Engineer: This site mixes exposed aromatic rings with charged side chains and open stretches of backbone, so a binder has to cover greasy surface without stranding polar groups. The target is PRTRC system protein C from Mucilaginibacter, and the binder is a nanobody.

Target sequence: MKVNILKRVFLHKENGQDIRLTDPNEAFTIADVQHFYAGTYPVLTNAKIIGPDIRDDEMQYRFESTMGTKG

Starting nanobody: QVQLQESGGGLVQAGGSLRLSCAASGTIGSLYIMGWYRQAPGKERELVASIDSNGYTYYADSVKGRFTISRDNAKNTVYLQMNSLKPEDTAVYYCAVDDFVPDRDGYKNTYWGQGTQVTVSS

Predicted starting complex, target first:
């Protein structure tokens, strides 16, 4: 039985702008999501996961890399 | 547009094996997930297994150790090897492709095959 959970959204800051990454699948763990996107955004491979932060009826997770937003 | 063609379903006795295939045609982007869902009568469609554009796999707990997903990149085809089949695996199995739009609003496009019946008798 699925609990009524807010939609997950994943944020990654690039060039000072938040990029919103859709949840690939509700069954994926946060680590699975990180691995999925690391193929496109290699800086996420070792990123720290911050959250969730509940905003705008969303459960927001932020990937925070040591390489950050390079400008 | 992506079109999906499943094959390999059928009737098999419990403990048996089947191999499903799903050939994708059309244009798929560089970030995607290909996978298999199943739906038994009266139940919701559930994700069974998936493989992404980087080769990473996911399996539902109910099939771990019994099912294996793989992909032939040259043929743009995904396979589901189903071993040690049980009557509760009986369902219509659907191939799906989630093609992710990397730049805006977190959109993905999902394409579905027409399904292939798997029936496992005791």

Analyst: Every structure and outcome here is computed, and none has been tested experimentally. Numbering runs sequentially along each chain, with no antibody scheme. Mutations are always in the binder, and each design builds on the reference, meaning the best so far.

Engineer: Take D98→W + K108→L in CDR3. D98 grazes the target's P24, and K108 hydrogen-bonds to that proline's backbone. Is the pair expected to increase affinity?

Analyst: No, a decrease is expected. The binder can't be placed with confidence. Losing the lysine's bond or adding tryptophan's bulk could be responsible, but the two can't be separated.

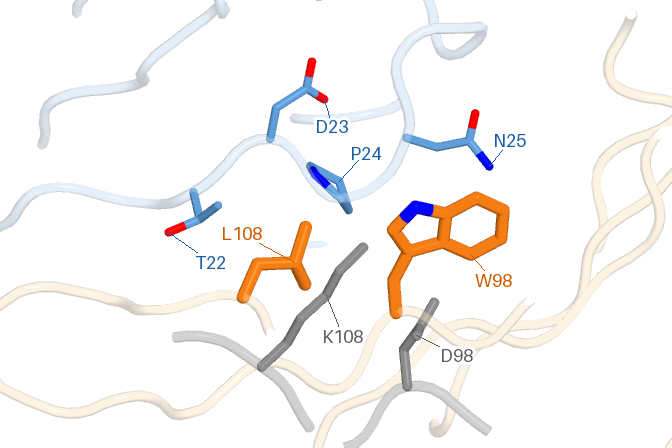
D98→W + K108→L near target P24, with old side chains gray, new ones orange and target residues blue. These views use one predicted model apiece and draw its polar contacts as dashes; the text counts only contacts that most of the models share.

Engineer: In CDR3, G106 makes a backbone hydrogen bond to the target's T22. Is G106→S predicted to be a stronger binder than the reference?

Analyst: Yes, much stronger, and it becomes the reference. S106 pairs backbone to backbone with target R20, hydrogen-bonds to the main chain of R20 and T22, and rests against L21. The binder's D105 also gains a salt bridge to R20. A small hydroxyl probably helps fasten the loop along this exposed strand.

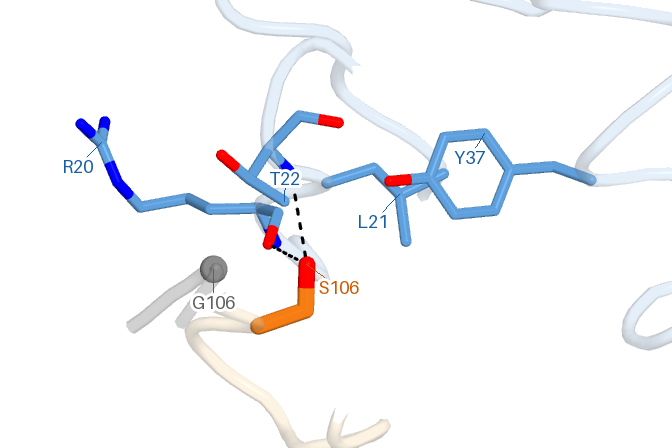
G106→S beside target R20, L21 and T22.

Engineer: I33 in CDR1 sits against the target's F28 and F36. Suppose someone swaps in I33→L. Is that a predicted upgrade?

Analyst: No, more of a wash, so I33 stays. Leucine keeps both rings and adds target P24. Either hydrophobic shape seems to fit.

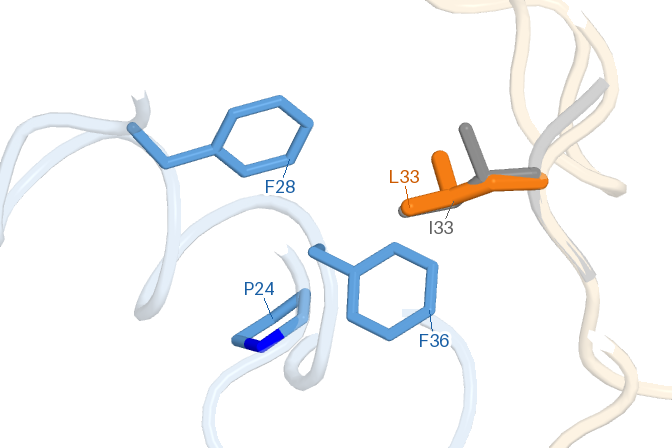
I33→L among target P24, F28 and F36.

Engineer: Back to S106, with its bonds to the target backbone at R20 and T22. Is S106→L modelled as worse at binding?

Analyst: Yes, worse. Leucine keeps the backbone pairing and touches target L21 and Y37, but serine's other hydrogen bonds go. The binder's R104 loses its backbone pairing with target R20, and D105 trades its salt bridge for a bond to R20's main chain. Added greasy contact apparently can't replace that network.

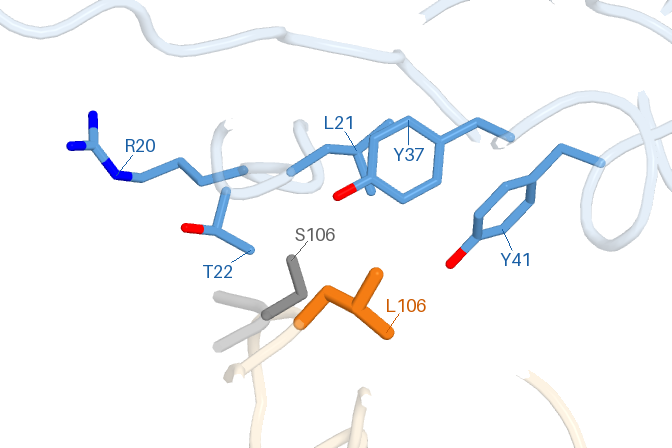
S106→L with target R20, L21, T22 and Y37.

Engineer: In CDR1, L31 lies against target F36 and Y37, and I33 against F28 and F36. Should L31→Y + I33→L increase affinity?

Analyst: No, a large decrease is expected, despite some new contacts elsewhere. Y31 leaves both rings for target T40, while L33 behaves as before. Since I33→L alone is neutral, the tyrosine is the likely cause, perhaps too large for leucine's niche.

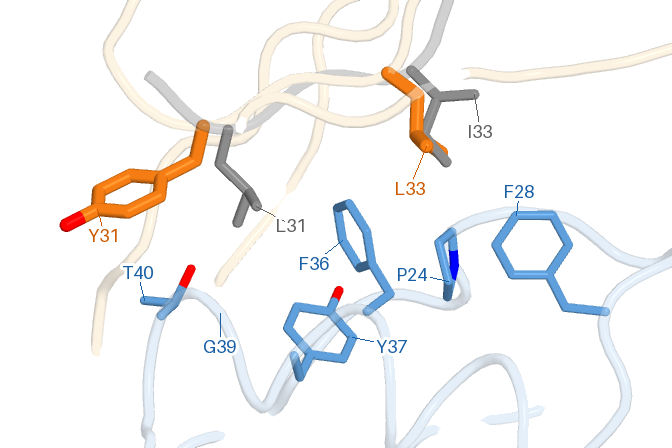
L31→Y + I33→L near target F28, F36, Y37 and T40.

Engineer: S106→Q puts another polar side chain where serine bonds to the backbone of target R20 and T22. Is that a stronger binder in the predictions?

Analyst: No, weaker. Glutamine keeps the backbone pairing and the contact with target L21, but loses the other bonds. Glycine, leucine and glutamine all trail serine, which suggests the position needs a hydrogen-bonding group on a very short side chain.

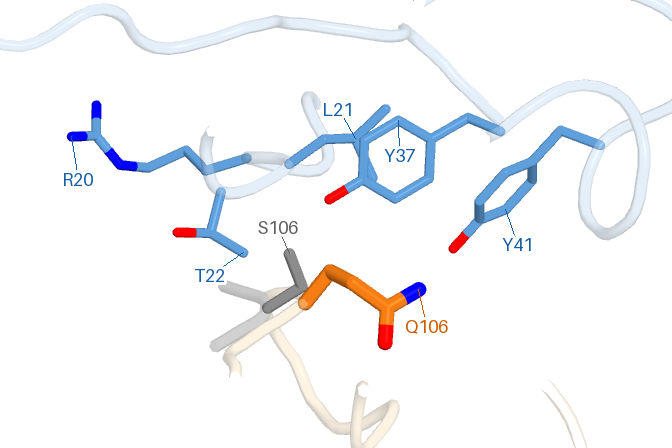
S106→Q beside target R20, L21 and T22.

Engineer: F100 in CDR3 nestles against target T22, P24 and F36. Would F100→L be a predicted upgrade?

Analyst: No, a large downgrade. Leucine still reaches P24 and F36 but loses T22. New contacts from the binder's I33 and K108 don't compensate. The broad, flat ring probably fills this space better.

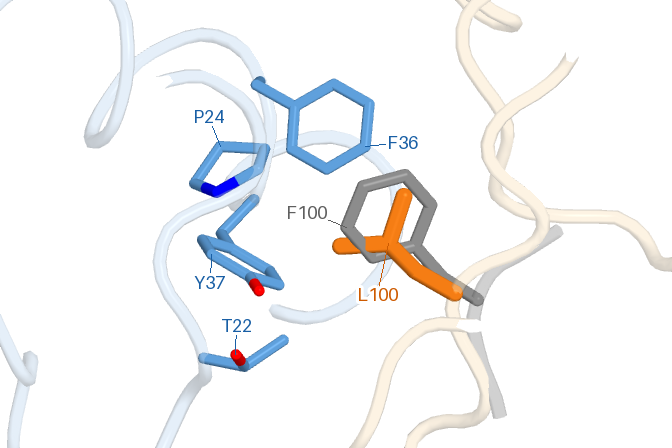
F100→L among target T22, P24 and F36.

Engineer: D105 forms a salt bridge with target R20, and S106 bonds to the backbone there. Is D105→G + S106→G expected to bind worse?

Analyst: Yes, worse. G105 finds a backbone bond with target T22, but G106 only brushes the strand, and the binder's R104 loses its pairing with R20. That fits serine's value, and adjacent glycines may loosen the loop, though D105→G isn't seen alone.

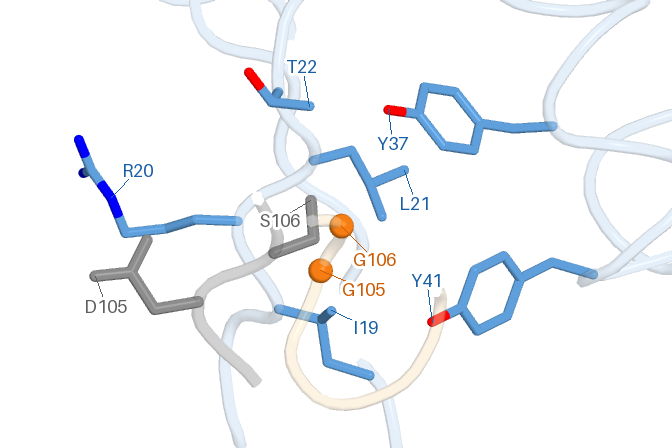
D105→G + S106→G along target R20, L21 and T22.

Engineer: I33 touches target F28 and F36, and K108 bonds to the backbone of target P24. Is I33→Q + K108→V expected to increase affinity?

Analyst: No, a large decrease is expected, and no reliable arrangement of the complex emerges. A polar amide against aromatic rings could hurt, as could losing the lysine's bond. Neither can be singled out.

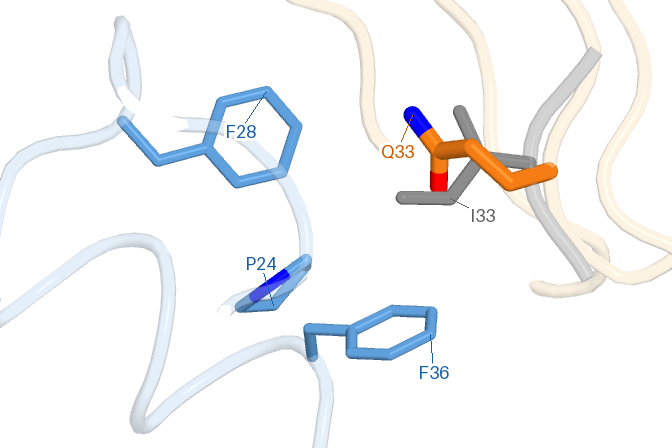
I33→Q near target P24, F28 and F36, with the variant overlaid on the earlier design's pose.

Engineer: In CDR2, Y58 covers target A27 and F28. Is Y58→N computed to be a stronger binder?

Analyst: No, weaker. Asparagine keeps F28 but loses A27, although the binder's framework L47 now touches it. A small polar group probably covers this hydrophobic patch poorly.

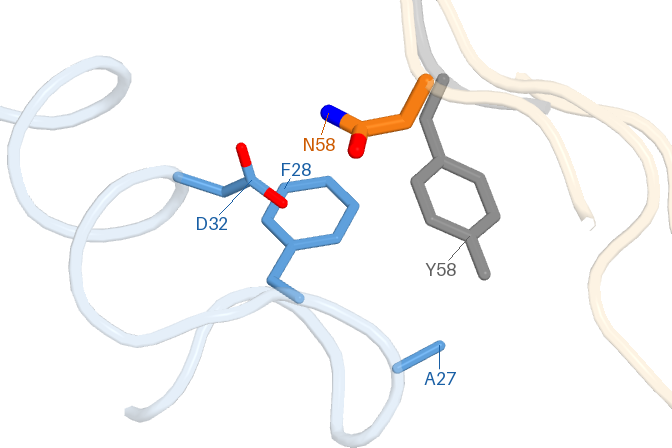
Y58→N near target A27, F28 and D32.

Engineer: Suppose that same tyrosine over target A27 and F28 changes by Y58→D. Is that a predicted upgrade?

Analyst: No, a large downgrade, with the binder's placement left uncertain. Aspartate is about asparagine's size yet fares worse, which points to charge. It would sit on a greasy patch near the target's acidic D32.

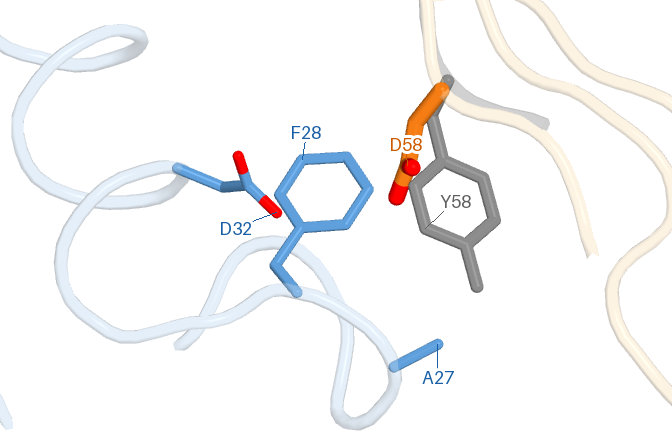
Y58→D near target A27, F28 and D32, with the variant overlaid on the earlier design's pose.

Engineer: R104 in CDR3 hydrogen-bonds to target Q17 and pairs with the backbone of R20. Is R104→L modelled as worse at binding?

Analyst: No, they're comparable, and R104 stays. Leucine leans against Q17 and keeps the backbone pairing, so the main chain may matter more here than the side chain.

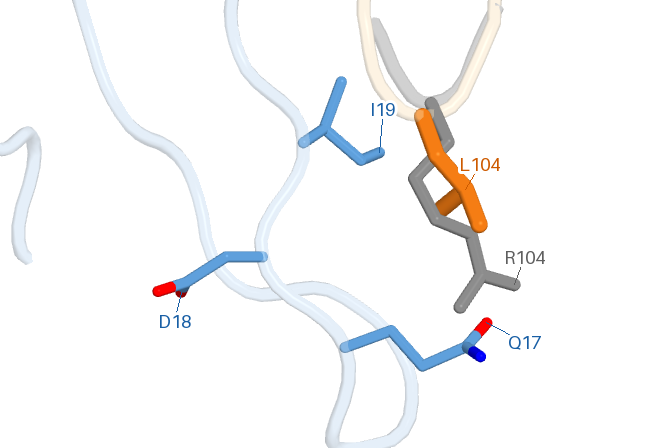
R104→L beside target Q17, D18 and I19.

Engineer: D105 has its salt bridge to target R20. Is D105→E expected to increase affinity?

Analyst: No, no change is expected, so D105 remains. Glutamate touches R20 without the bridge, and the binder's Y56 gains a hydrogen bond to target H35. Either that compensates or the bridge is worth little.

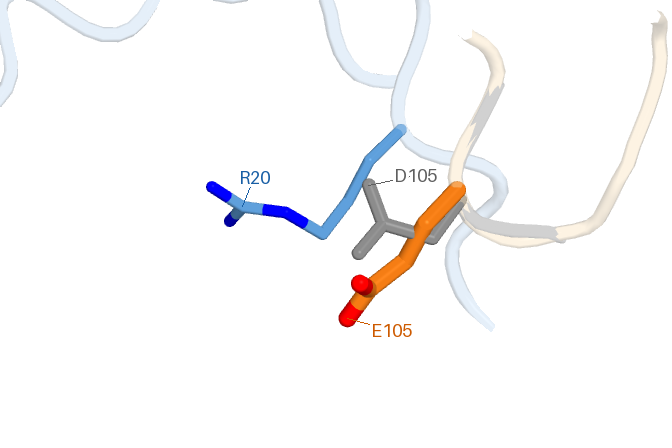
D105→E beside target R20.

Engineer: Y58→W enlarges the ring lying over target A27 and F28. Is it predicted to be a stronger binder?

Analyst: Yes, stronger, and it becomes the reference. Tryptophan touches the same residues, so the contacts alone don't explain the gain. Its wider face plausibly buries more of the patch, consistent with the losses from asparagine and aspartate.

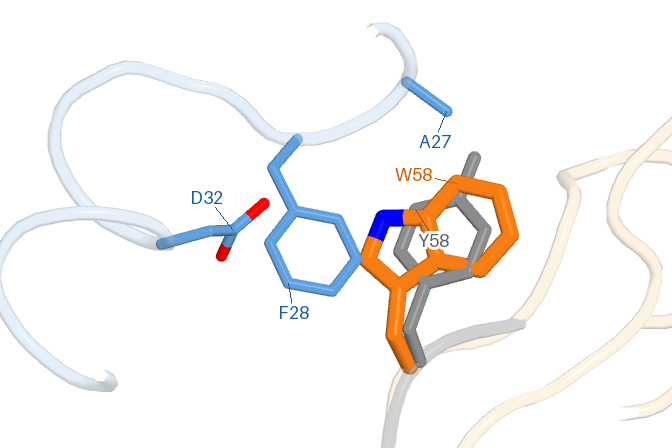
Y58→W near target A27, F28 and D32.

Engineer: Now W58 covers target A27 and F28. Would W58→E be a predicted upgrade?

Analyst: No, a large downgrade, and the complex has no trustworthy geometry. Like aspartate, glutamate removes the ring and would bring negative charge near target D32. Its extra length evidently doesn't help.

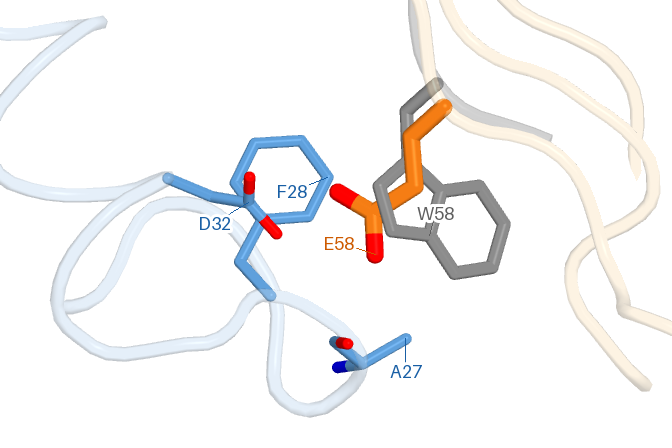
W58→E near target A27, F28 and D32, with the variant overlaid on the earlier design's pose.

Engineer: L31 contacts target F36 and Y37, while D98 grazes target P24. Is L31→P + D98→M expected to bind worse?

Analyst: Yes, far worse. Proline keeps F36 but loses Y37, methionine still only skims P24, and the binder's R104 loses its bond to target Q17. Proline may distort CDR1, but either mutation could be responsible.

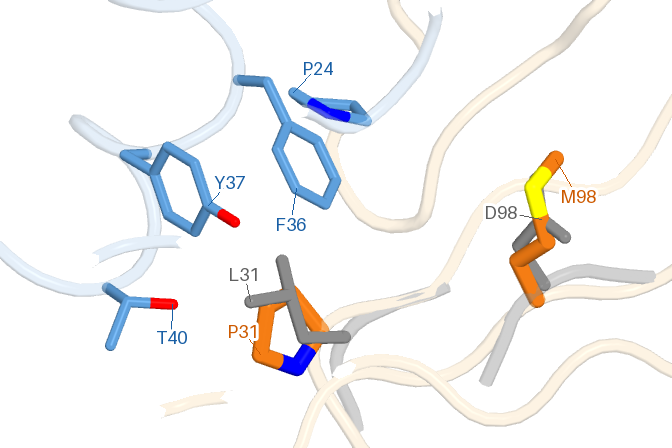
L31→P + D98→M near target P24, F36 and Y37.

Engineer: Y32 in CDR1 has only a glancing contact with target F36. Should Y32→G increase affinity?

Analyst: No, a large decrease is expected. Glycine makes no lasting contact, the binder's L31 picks up target T40, and R104 loses its bond to target Q17. Those changes hardly explain so large a drop. The tyrosine may support the loop that presents L31 and I33.

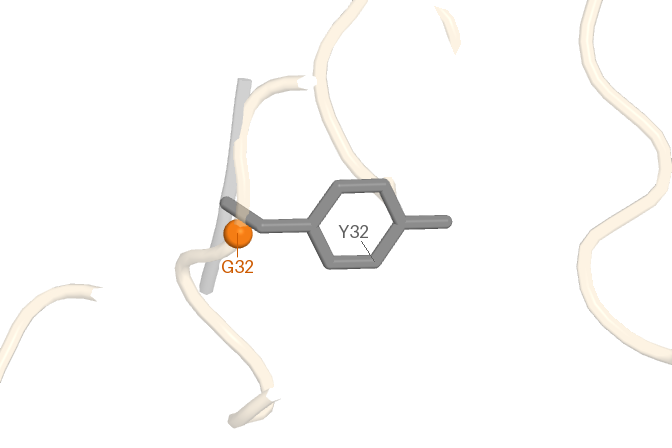
Y32→G, with no target residue close enough to be drawn.

Engineer: In CDR3, P102 just brushes target Y41, and D103 is at the fringe of target I19 and R20. Is P102→I + D103→R predicted to be a stronger binder?

Analyst: Yes, stronger, and both carry into the new reference. I102 settles against target L21, Y37 and Y41, while R103 stays peripheral and the binder's S106 gives up its bond to target T22. Filling that hydrophobic cluster is a plausible reason, but the gain belongs to the pair.

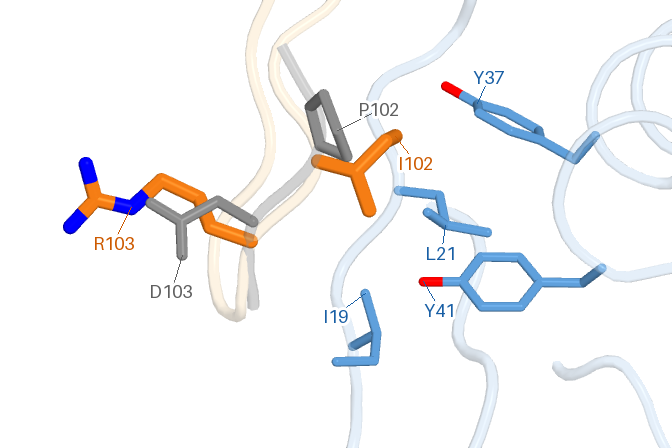
P102→I + D103→R near target I19, L21, Y37 and Y41.

Engineer: D105 still forms its salt bridge with target R20. Would D105→Y be a predicted upgrade?

Analyst: No, more of a wash, so D105 stays. Tyrosine lies against R20, while the binder's R104 and S106 gain contact with target Q17 and L21, respectively. As with glutamate, the salt bridge looks replaceable.

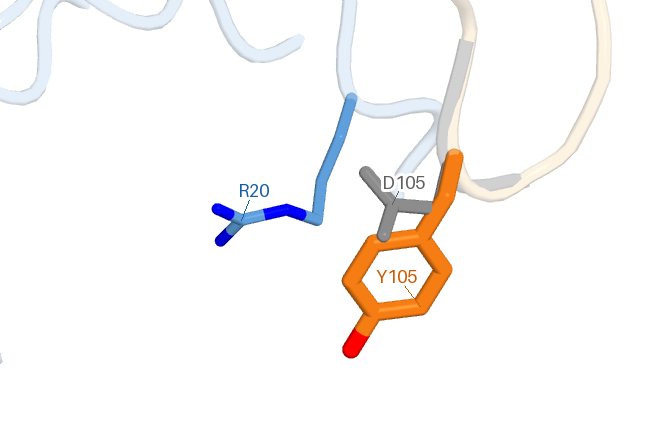
D105→Y beside target R20.

Engineer: Which design comes out best overall?

Analyst: The one carrying Y58→W + P102→I + D103→R + G106→S. It is predicted to bind far better than the start, with a confidently modelled interface in which W58 also hydrogen-bonds to target D32.

Final nanobody: QVQLQESGGGLVQAGGSLRLSCAASGTIGSLYIMGWYRQAPGKERELVASIDSNGYTWYADSVKGRFTISRDNAKNTVYLQMNSLKPEDTAVYYCAVDDFVIRRDSYKNTYWGQGTQVTVSS

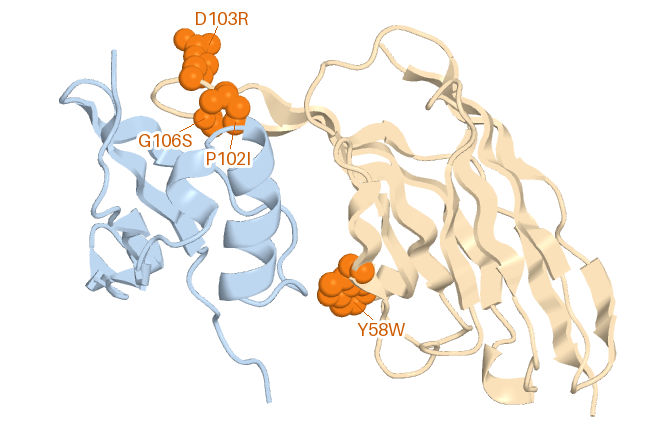
The whole final complex, with the target pale blue, the binder pale orange and side chains that differ from the start as orange spheres.

Engineer: So what does this target want from a binder?

Analyst: The predictions favor hydrophobic cover for its rings, together with backbone pairing along its exposed strand. On the binder, that means leucine at 31 against target F36 and Y37, isoleucine or leucine at 33 against F28 and F36, and phenylalanine at 100 against T22, P24 and F36. Position 58 prefers a large aromatic over target A27 and F28, with tryptophan the best tried. Isoleucine at 102, accompanied by arginine at 103, reaches target L21, Y37 and Y41.

Binder positions 104 and 106 pair with the backbone of target R20. Serine is favored at 106, whereas 104 and 105 tolerate quite different side chains.

The predictions argue against acidic or small polar residues at 58, glycine or longer side chains at 106, leucine at 100 and glycine at 32, however slight Y32's contact looks. Keeping the binder's L31, D98 and K108 is also prudent, though the evidence against changing them comes only from paired mutations.